# Minibinder design review: the FAD assembly factor SdhE

The target was the FAD assembly factor SdhE from Alphaproteobacteria, and the starting design was a helical minibinder of 90 residues.

Target sequence: MDDLAIRRKRLLYQSRHRGTQEGDLVLGGFASAHLDRLDGEELDQFEALVGQTDADLMDWISGRATVPDGLGGKVFDLLVKFKNILIEH

Starting design: SKEERKLLKKIKKELEKALDLDFSDKKIRKKTQKKVKKLIDDLGDIAEKNEEFMKIYYYLGLLDMLLENYPDFAKKTIKKIIKKIEKVLN

Backbone model:
């Protein structure tokens, strides 16, 4: 298993084990769909988001707070899109 | 297109089979997740082409996560994905 595969496996585990149901579904579900298709820069973006608390993530995704400049970008936008599709439930 | 419609019919058929499975059994959940991951991979090449394909793709990602940690919700989600496919197929 190469270093990238190890990184993806770790990030998948972290995404699925958030400590909250909402965090698990949003981050884990996103990872199930996207993680294998993210390139190195996108993986850096995702890993930075995975490192944040669920409370902060959900505030930023919902628009209740402004996402920090270093955490915004393509992956954050995709995560927002993923969450918005789930709310359609 | 015909190829896209054929893929959606394949996904629907596989999901209909999954409705008959017992997700309290971990071996059945893991086997189902392998099938769902393959469907995610198959659809991922065309998911960005339109919003309805992206929705189905994202719901497959949600299903994989539900089978991992929240299996009691899995069949409700399977039924929702089937309905979304049927809407696209008319």
């Amino acid at each position: 298993m190469d270093d990238l595969a190890i990184r993806r496996k770790r990030l998948l585990y972290q995404s699925r084990h958030r400590g909250t149901q909402e965090g698990d579904l949003v981050l884990g579900g996103f990872a199930s769909a996207h993680l294998d298709r993210l390139d190195g820069e996108e993986l850096d973006q995702f890993e930075a988001l995975v490192g944040q608390t669920d409370a902060d993530l959900m505030d930023w995704i919902s628009g209740r707070a402004t996402v920090p400049d270093g955490l915004g970008g393509k992956v954050f936008d995709l995560l927002v899109k993923f969450k918005n599709i789930l709310i359609e439930h | 297109s015909k190829e896209e419609r054929k893929l959606l019919k394949k996904i629907k058929k596989e999901l209909e089979k999954a409705l008959d499975l017992d997700f309290s059994d971990k071996k059945i959940r893991k086997k189902t997740q392998k099938k769902v991951k393959k469907l995610i991979d198959d659809l991922g090449d065309i998911a960005e082409k339109n919003e309805e394909f992206m929705k189905i793709y994202y719901y497959l990602g949600l299903l994989d996560m539900l089978l991992e940690n929240y299996p009691d919700f899995a069949k409700k989600t399977i039924k929702k994905i089937i309905k979304k496919i049927e809407k696209v197929l008319n």

Every structure here, like every gain, loss or neutral result, was a computational estimate rather than a measurement.

The binder made most of its contacts through helix 3. At one end, its K55, Y58 and Y59 lay against target I85, with Y58 also hydrogen bonding to target H34. In the middle, binder L62, M65 and L66 covered target L25. Further along, binder D64 and E68 formed salt bridges with target R16, and Y70, in the following loop, hydrogen bonded to target D24. Helix 2 added salt bridges from binder K37 and D45 to target D36 and R37, respectively.

Each variant was built on the best design so far and compared with it, and replacements were carried forward only when the variant improved on it.

## Helix 3 and the surface around target I85 and A33

The predicted outcome of M54L for engagement of the target was an improvement. The methionine, in helix 3, had only grazed target K81 and I85, whereas leucine rested against both. Nearby, binder Y59 traded its side-chain contact with target I85 for one with L86. A branched, less flexible hydrophobic side chain probably fitted this patch more snugly. M54L was carried forward.

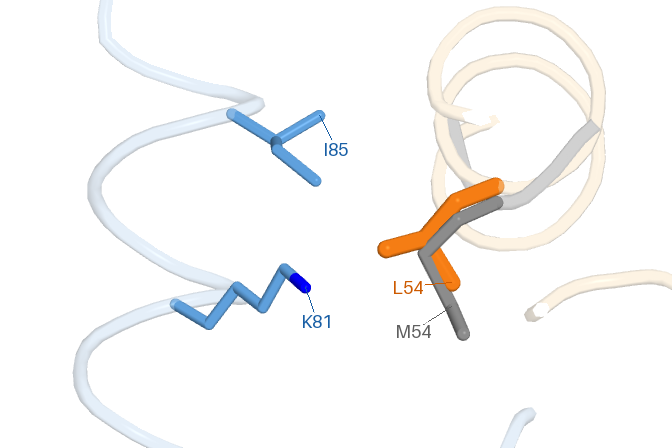
M54L beside target K81 and I85, with the old side chain in gray, the new one in orange and target residues in blue. Here and below, any dashes link polar atoms that lie close in one sampled model; the discussion ignores those that don't recur across predictions.

Introducing E51V, Y58F, L62F and Y70K together decreased the binder's predicted affinity. Without its hydroxyl, binder F58 lost the hydrogen bond to target H34, and K70 lost the one to target D24, touching only Q21. Binder F62 kept the leucine's partners, and position 51 had no steady contact either way. The lost hydrogen bonds were plausible causes, but no single replacement could be blamed.

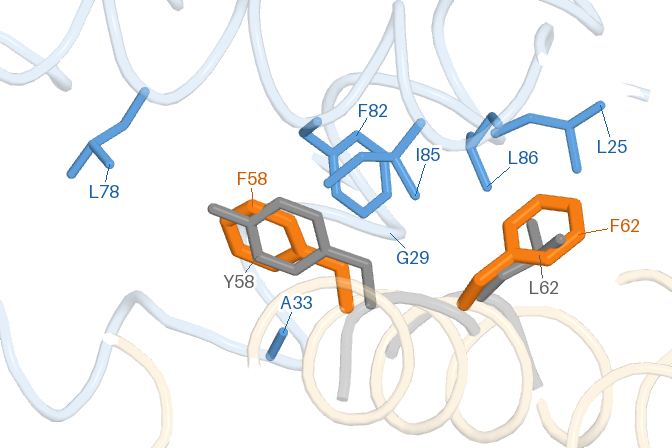
Y58F and L62F among target L25, A33, F82, I85 and L86.

For this binder, the combination of D41N, L54Y, E68Q and N69Q was predicted to be roughly binding-neutral. Binder Q68 replaced the salt bridge to target R16 with a hydrogen bond, while Q69 kept the bond to that arginine's backbone and added close contact. Binder Y54 lost target I85. In helix 2, N41 removed a negative charge near target D36 but gave up a backbone hydrogen bond to R37. Gains and losses may have cancelled.

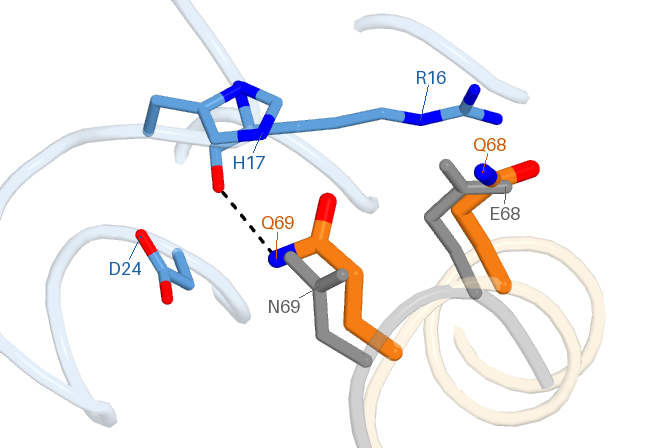
N69Q and E68Q near target R16, H17 and D24.

The computed verdict on D41L, E51D, Y57W and E68D was essentially unchanged binding. Binder W57 lost the tyrosine's hydrogen bond to the backbone of target A33 but spread across A33, H34 and R37. The shorter D68 still paired with target R16, and neither L41 nor D51 held a steady contact.

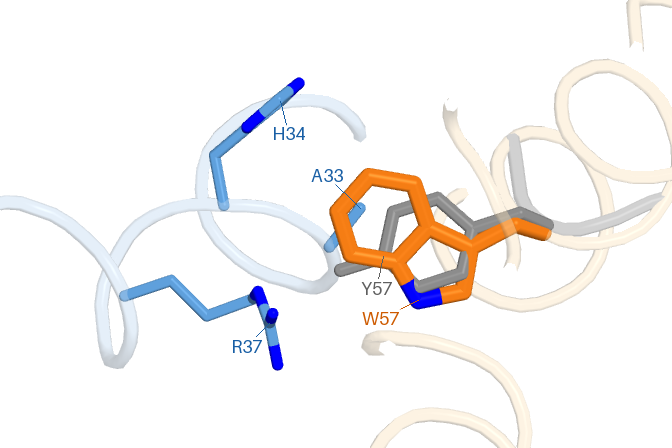
Y57W beside target A33, H34 and R37.

Y57K made no appreciable difference to predicted engagement of the target. The lysine gave up both the hydrogen bond and the nonpolar contact with target A33, and put a positive charge near target R37. That this cost so little suggested that binder position 57 contributed less than its contacts implied.

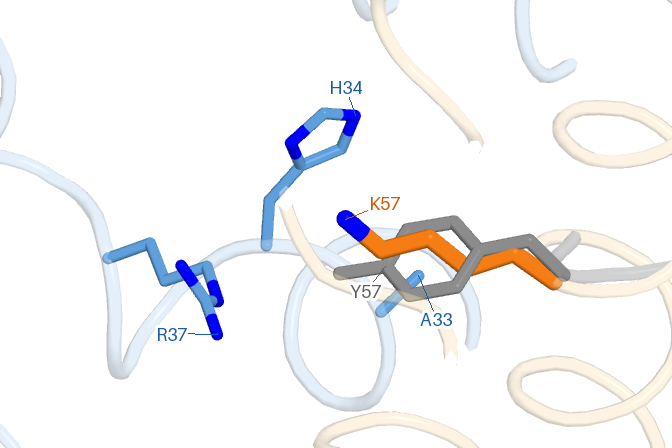
Y57K near target A33, H34 and R37.

## Around target R16 and Q21

Bringing in D41F, G44S, D64N and L66M lowered the expected affinity. The neutral N64 only brushed target R16 and S32, where the aspartate had made a salt bridge and a hydrogen bond. Binder S44 gained a hydrogen bond to target R37, M66 stayed against target L25, and F41 found no steady partner. Losing the aspartate was a likely cause, though this variant did not isolate it.

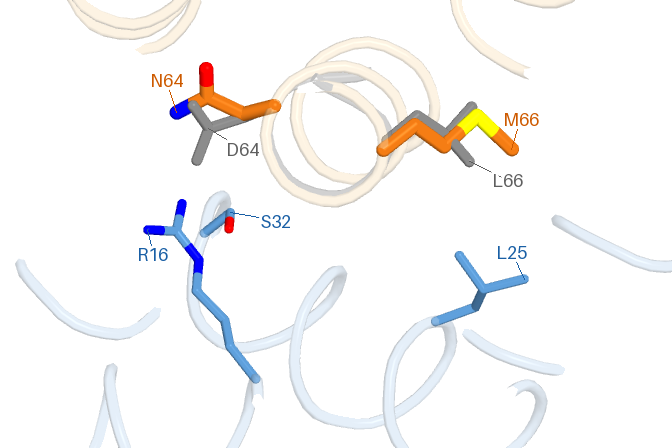
D64N and L66M with target R16, L25 and S32.

On its own, D64W was predicted to hinder binding. Tryptophan leaned on target S32 but made neither the hydrogen bond to it nor the salt bridge to R16, and several contacts shifted around target I85. Both replacements at binder position 64 thus pointed to a need for a small acidic side chain between these two polar partners.

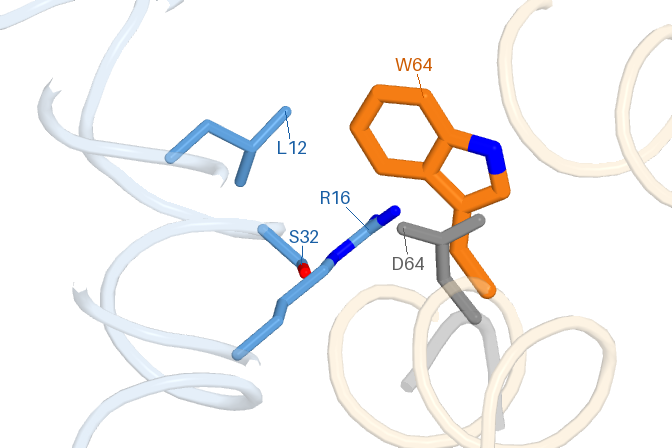
D64W near target L12, R16 and S32.

The verdict on Y70L was a large reduction in predicted binding. From the loop after helix 3, leucine still reached target Q21 and L25, but it lost all contact with D24, including the hydrogen bond. Lysine had lost that bond too. The site appeared to need both parts of tyrosine, a ring to cover the surface and a hydroxyl to meet the carboxylate.

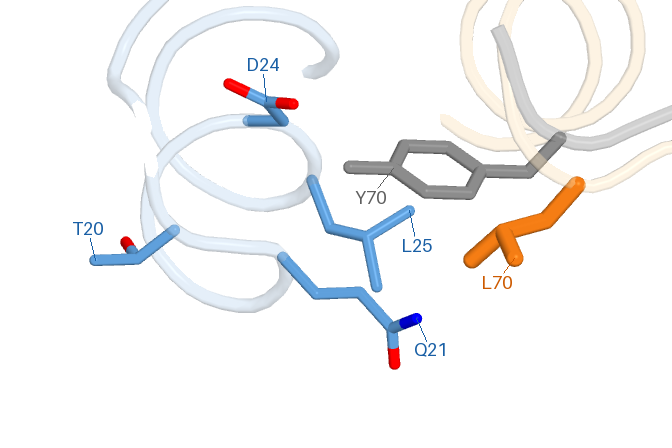
Y70L among target T20, Q21, D24 and L25.

The modelled outcome of F73V was a loss of engagement. In helix 4, the phenylalanine had made only glancing contact with target Q21, and valine made no steady contact. So small a change hardly explained the result, although the ring may have supported the neighbouring binder loop.

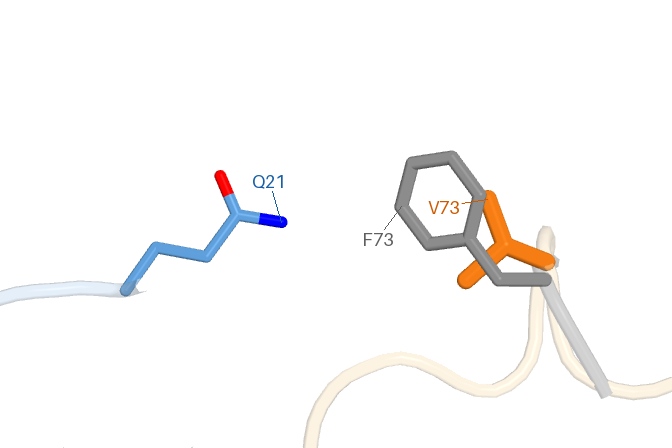
F73V near target Q21.

## Helix 3 against target L86 and G28

Introducing Y59H increased the binder's predicted affinity. The tyrosine had rested on target L86, while histidine touched both I85 and L86, and a salt bridge appeared between binder E51 and target K81. The smaller, polar ring may have sat more comfortably at this edge of the interface. The salt bridge alone was a weak explanation, since it had also appeared with D64W. Y59H was kept alongside M54L.

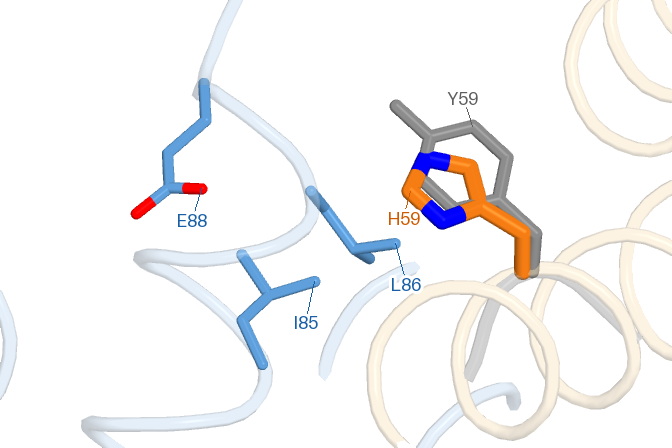
Y59H beside target I85, L86 and E88.

Taken together, K37N, G44A, M65A and L66A were predicted to help binding. The methionine had spanned target R16, D24, L25 and G28, but A65 lay against G28 alone, and A66 merely skimmed L25. Meanwhile, binder E68 gained contact with target H17, and F73 with target L25. Small side chains may have let helix 3 settle closer to the target helix, whose G28 and G29 have no side chains.

In helix 2, binder N37 lost the salt bridge to target D36, and A44, like the glycine, only grazed target R37. Binder D41 lost its backbone hydrogen bond to that arginine but also escaped the like charge of target D36. The credit could not be divided, and all four replacements joined the best design so far.

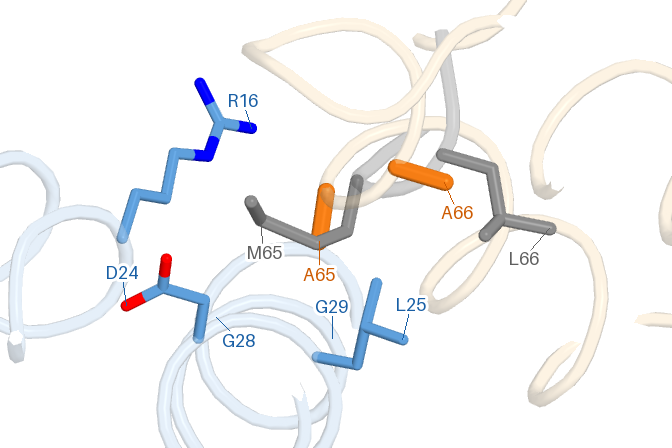
M65A and L66A facing target R16, D24, L25, G28 and G29.

## The periphery and the patch around target L25

The verdict on L21F was about the same predicted binding. This binder loop position had no steady contact with the target as either leucine or phenylalanine, so the larger ring apparently had nothing to engage.

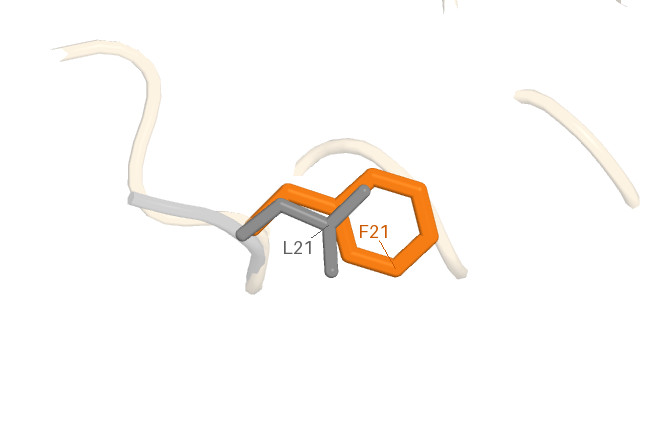
L21F, with no target residue close enough to be drawn.

K79R brought no real change in computed engagement. It kept a positive charge in binder helix 4, and neither side chain made a lasting contact with the target.

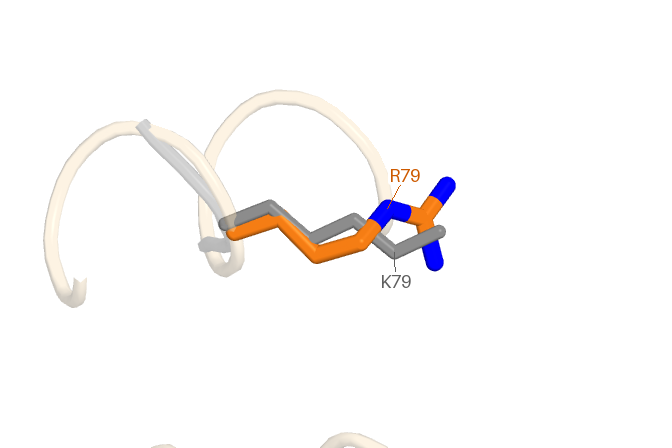
K79R, with no target residue near enough to show.

Putting L62W into the binder decreased its expected affinity. Tryptophan kept the leucine's contacts with target L25 and L86 and added V26 and F82, so the design fared worse despite touching more of the target. The bulky ring may have crowded the centre of the interface, a reading consistent with the earlier variant containing L62F.

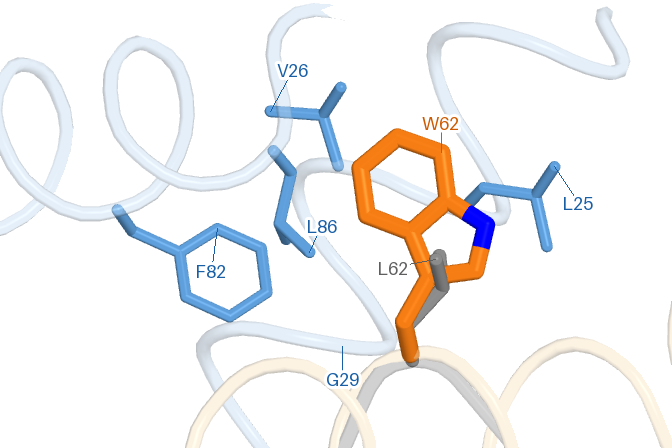
L62W among target L25, V26, G29, F82 and L86.

For this binder, A66F was predicted to impair binding. Phenylalanine restored firm contact with target L25, and binder N69 bonded to the backbone of target R16. However, binder A65 lost target G28, E68 lost H17, and F73 lost L25. Bulk at position 66 seemed to undo the seating reached in the variant with the alanines.

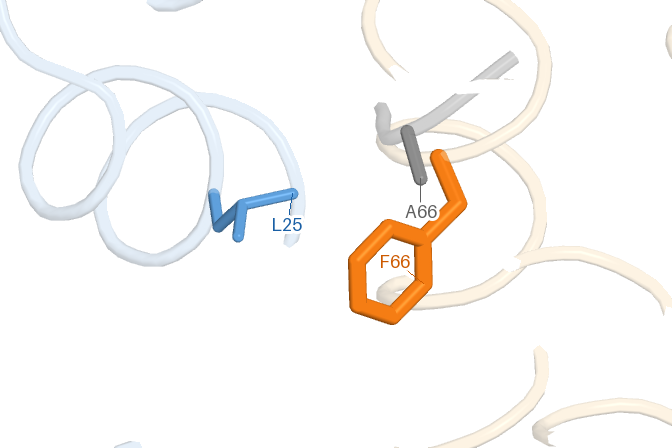
A66F against target L25.

The verdict on I40L, L54P, A65F and E68Q was far weaker predicted binding. No reliable bound arrangement emerged, so the new contacts could not be read. Previously, binder I40 had grazed target S32, L54 had rested on I85, A65 on G28, and E68 had paired with R16. Proline could have disrupted helix 3, and phenylalanine could have crowded the target's glycines, but neither was tested alone. E68Q had already appeared in a neutral variant.

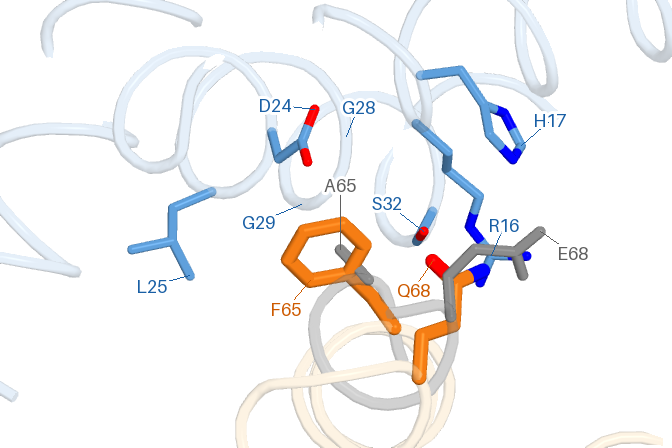
A65F and E68Q with target R16, H17, D24, L25, G28, G29 and S32.

The predicted outcome of K76S for engagement was essentially no change. Neither lysine nor serine at this position in binder helix 4 held a contact with the target, which probably made the lost charge unimportant.

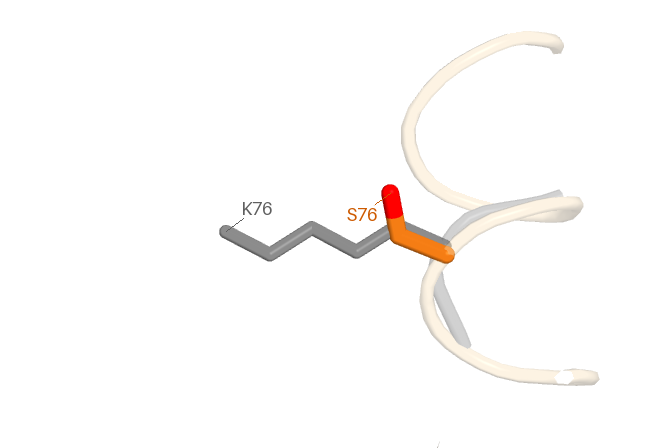
K76S, with no target residue close enough to be drawn.

Introducing Y57H left the modelled affinity about where it was. Histidine stayed against target A33 without the hydrogen bond to its backbone, while binder A44 gained contact with target R37. As with tryptophan and lysine at position 57, that hydrogen bond appeared dispensable.

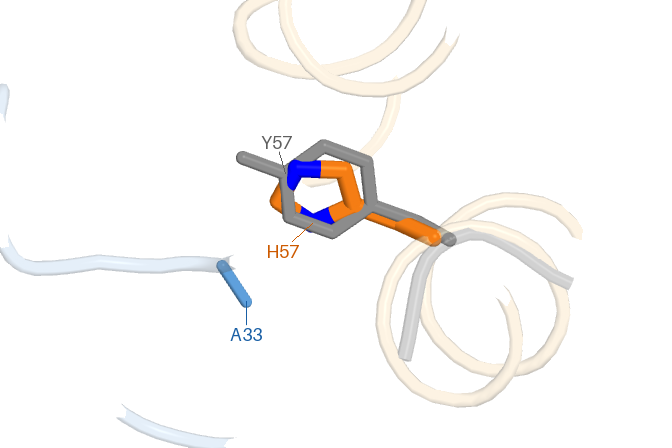
Y57H beside target A33.

## The resulting interface

The best design overall carried K37N, G44A, M54L, Y59H, M65A and L66A. It was predicted to bind far better than the starting design, and its interface was modelled with confidence.

Final design: SKEERKLLKKIKKELEKALDLDFSDKKIRKKTQKKVNKLIDDLADIAEKNEEFLKIYYHLGLLDAALENYPDFAKKTIKKIIKKIEKVLN

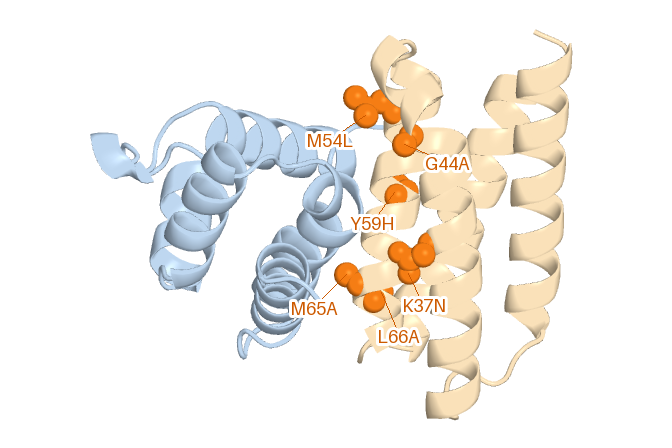
The whole final complex, with the target in pale blue, the binder in pale orange and the side chains that differ from the start as orange spheres.

## What SdhE wants from a binder

The predictions favored a helix laid along the target with polar anchors at one end. The clearest were binder Y70, covering target Q21 and L25 while hydrogen bonding to D24, and binder D64, meeting target R16 and S32. They also favored keeping the ring of binder F73, which finished against target L25.

Through the middle and the other end, they favored moderate side chains on the binder: leucine at 62 against target L25 and L86, leucine at 54 against I85, and histidine at 59 beside L86. Alanines at 65 and 66 suited the stretch around target G28 and L25, although they were introduced only as part of a group. Binder Y58 against target H34, E68 against R16, and D45 and E48 against R37 all belonged to the final interface, but none was tested alone. Binder position 57 tolerated varied chemistry, and the single replacements at 21, 76 and 79 made little difference.

The predictions disfavored removing the tyrosine at 70 or the acid at 64, shrinking 73, and placing large aromatics at 62 or 66. Less certainly, they argued against bulk at 65 and proline within helix 3. On this target, a close fit appeared to matter more than touching additional residues.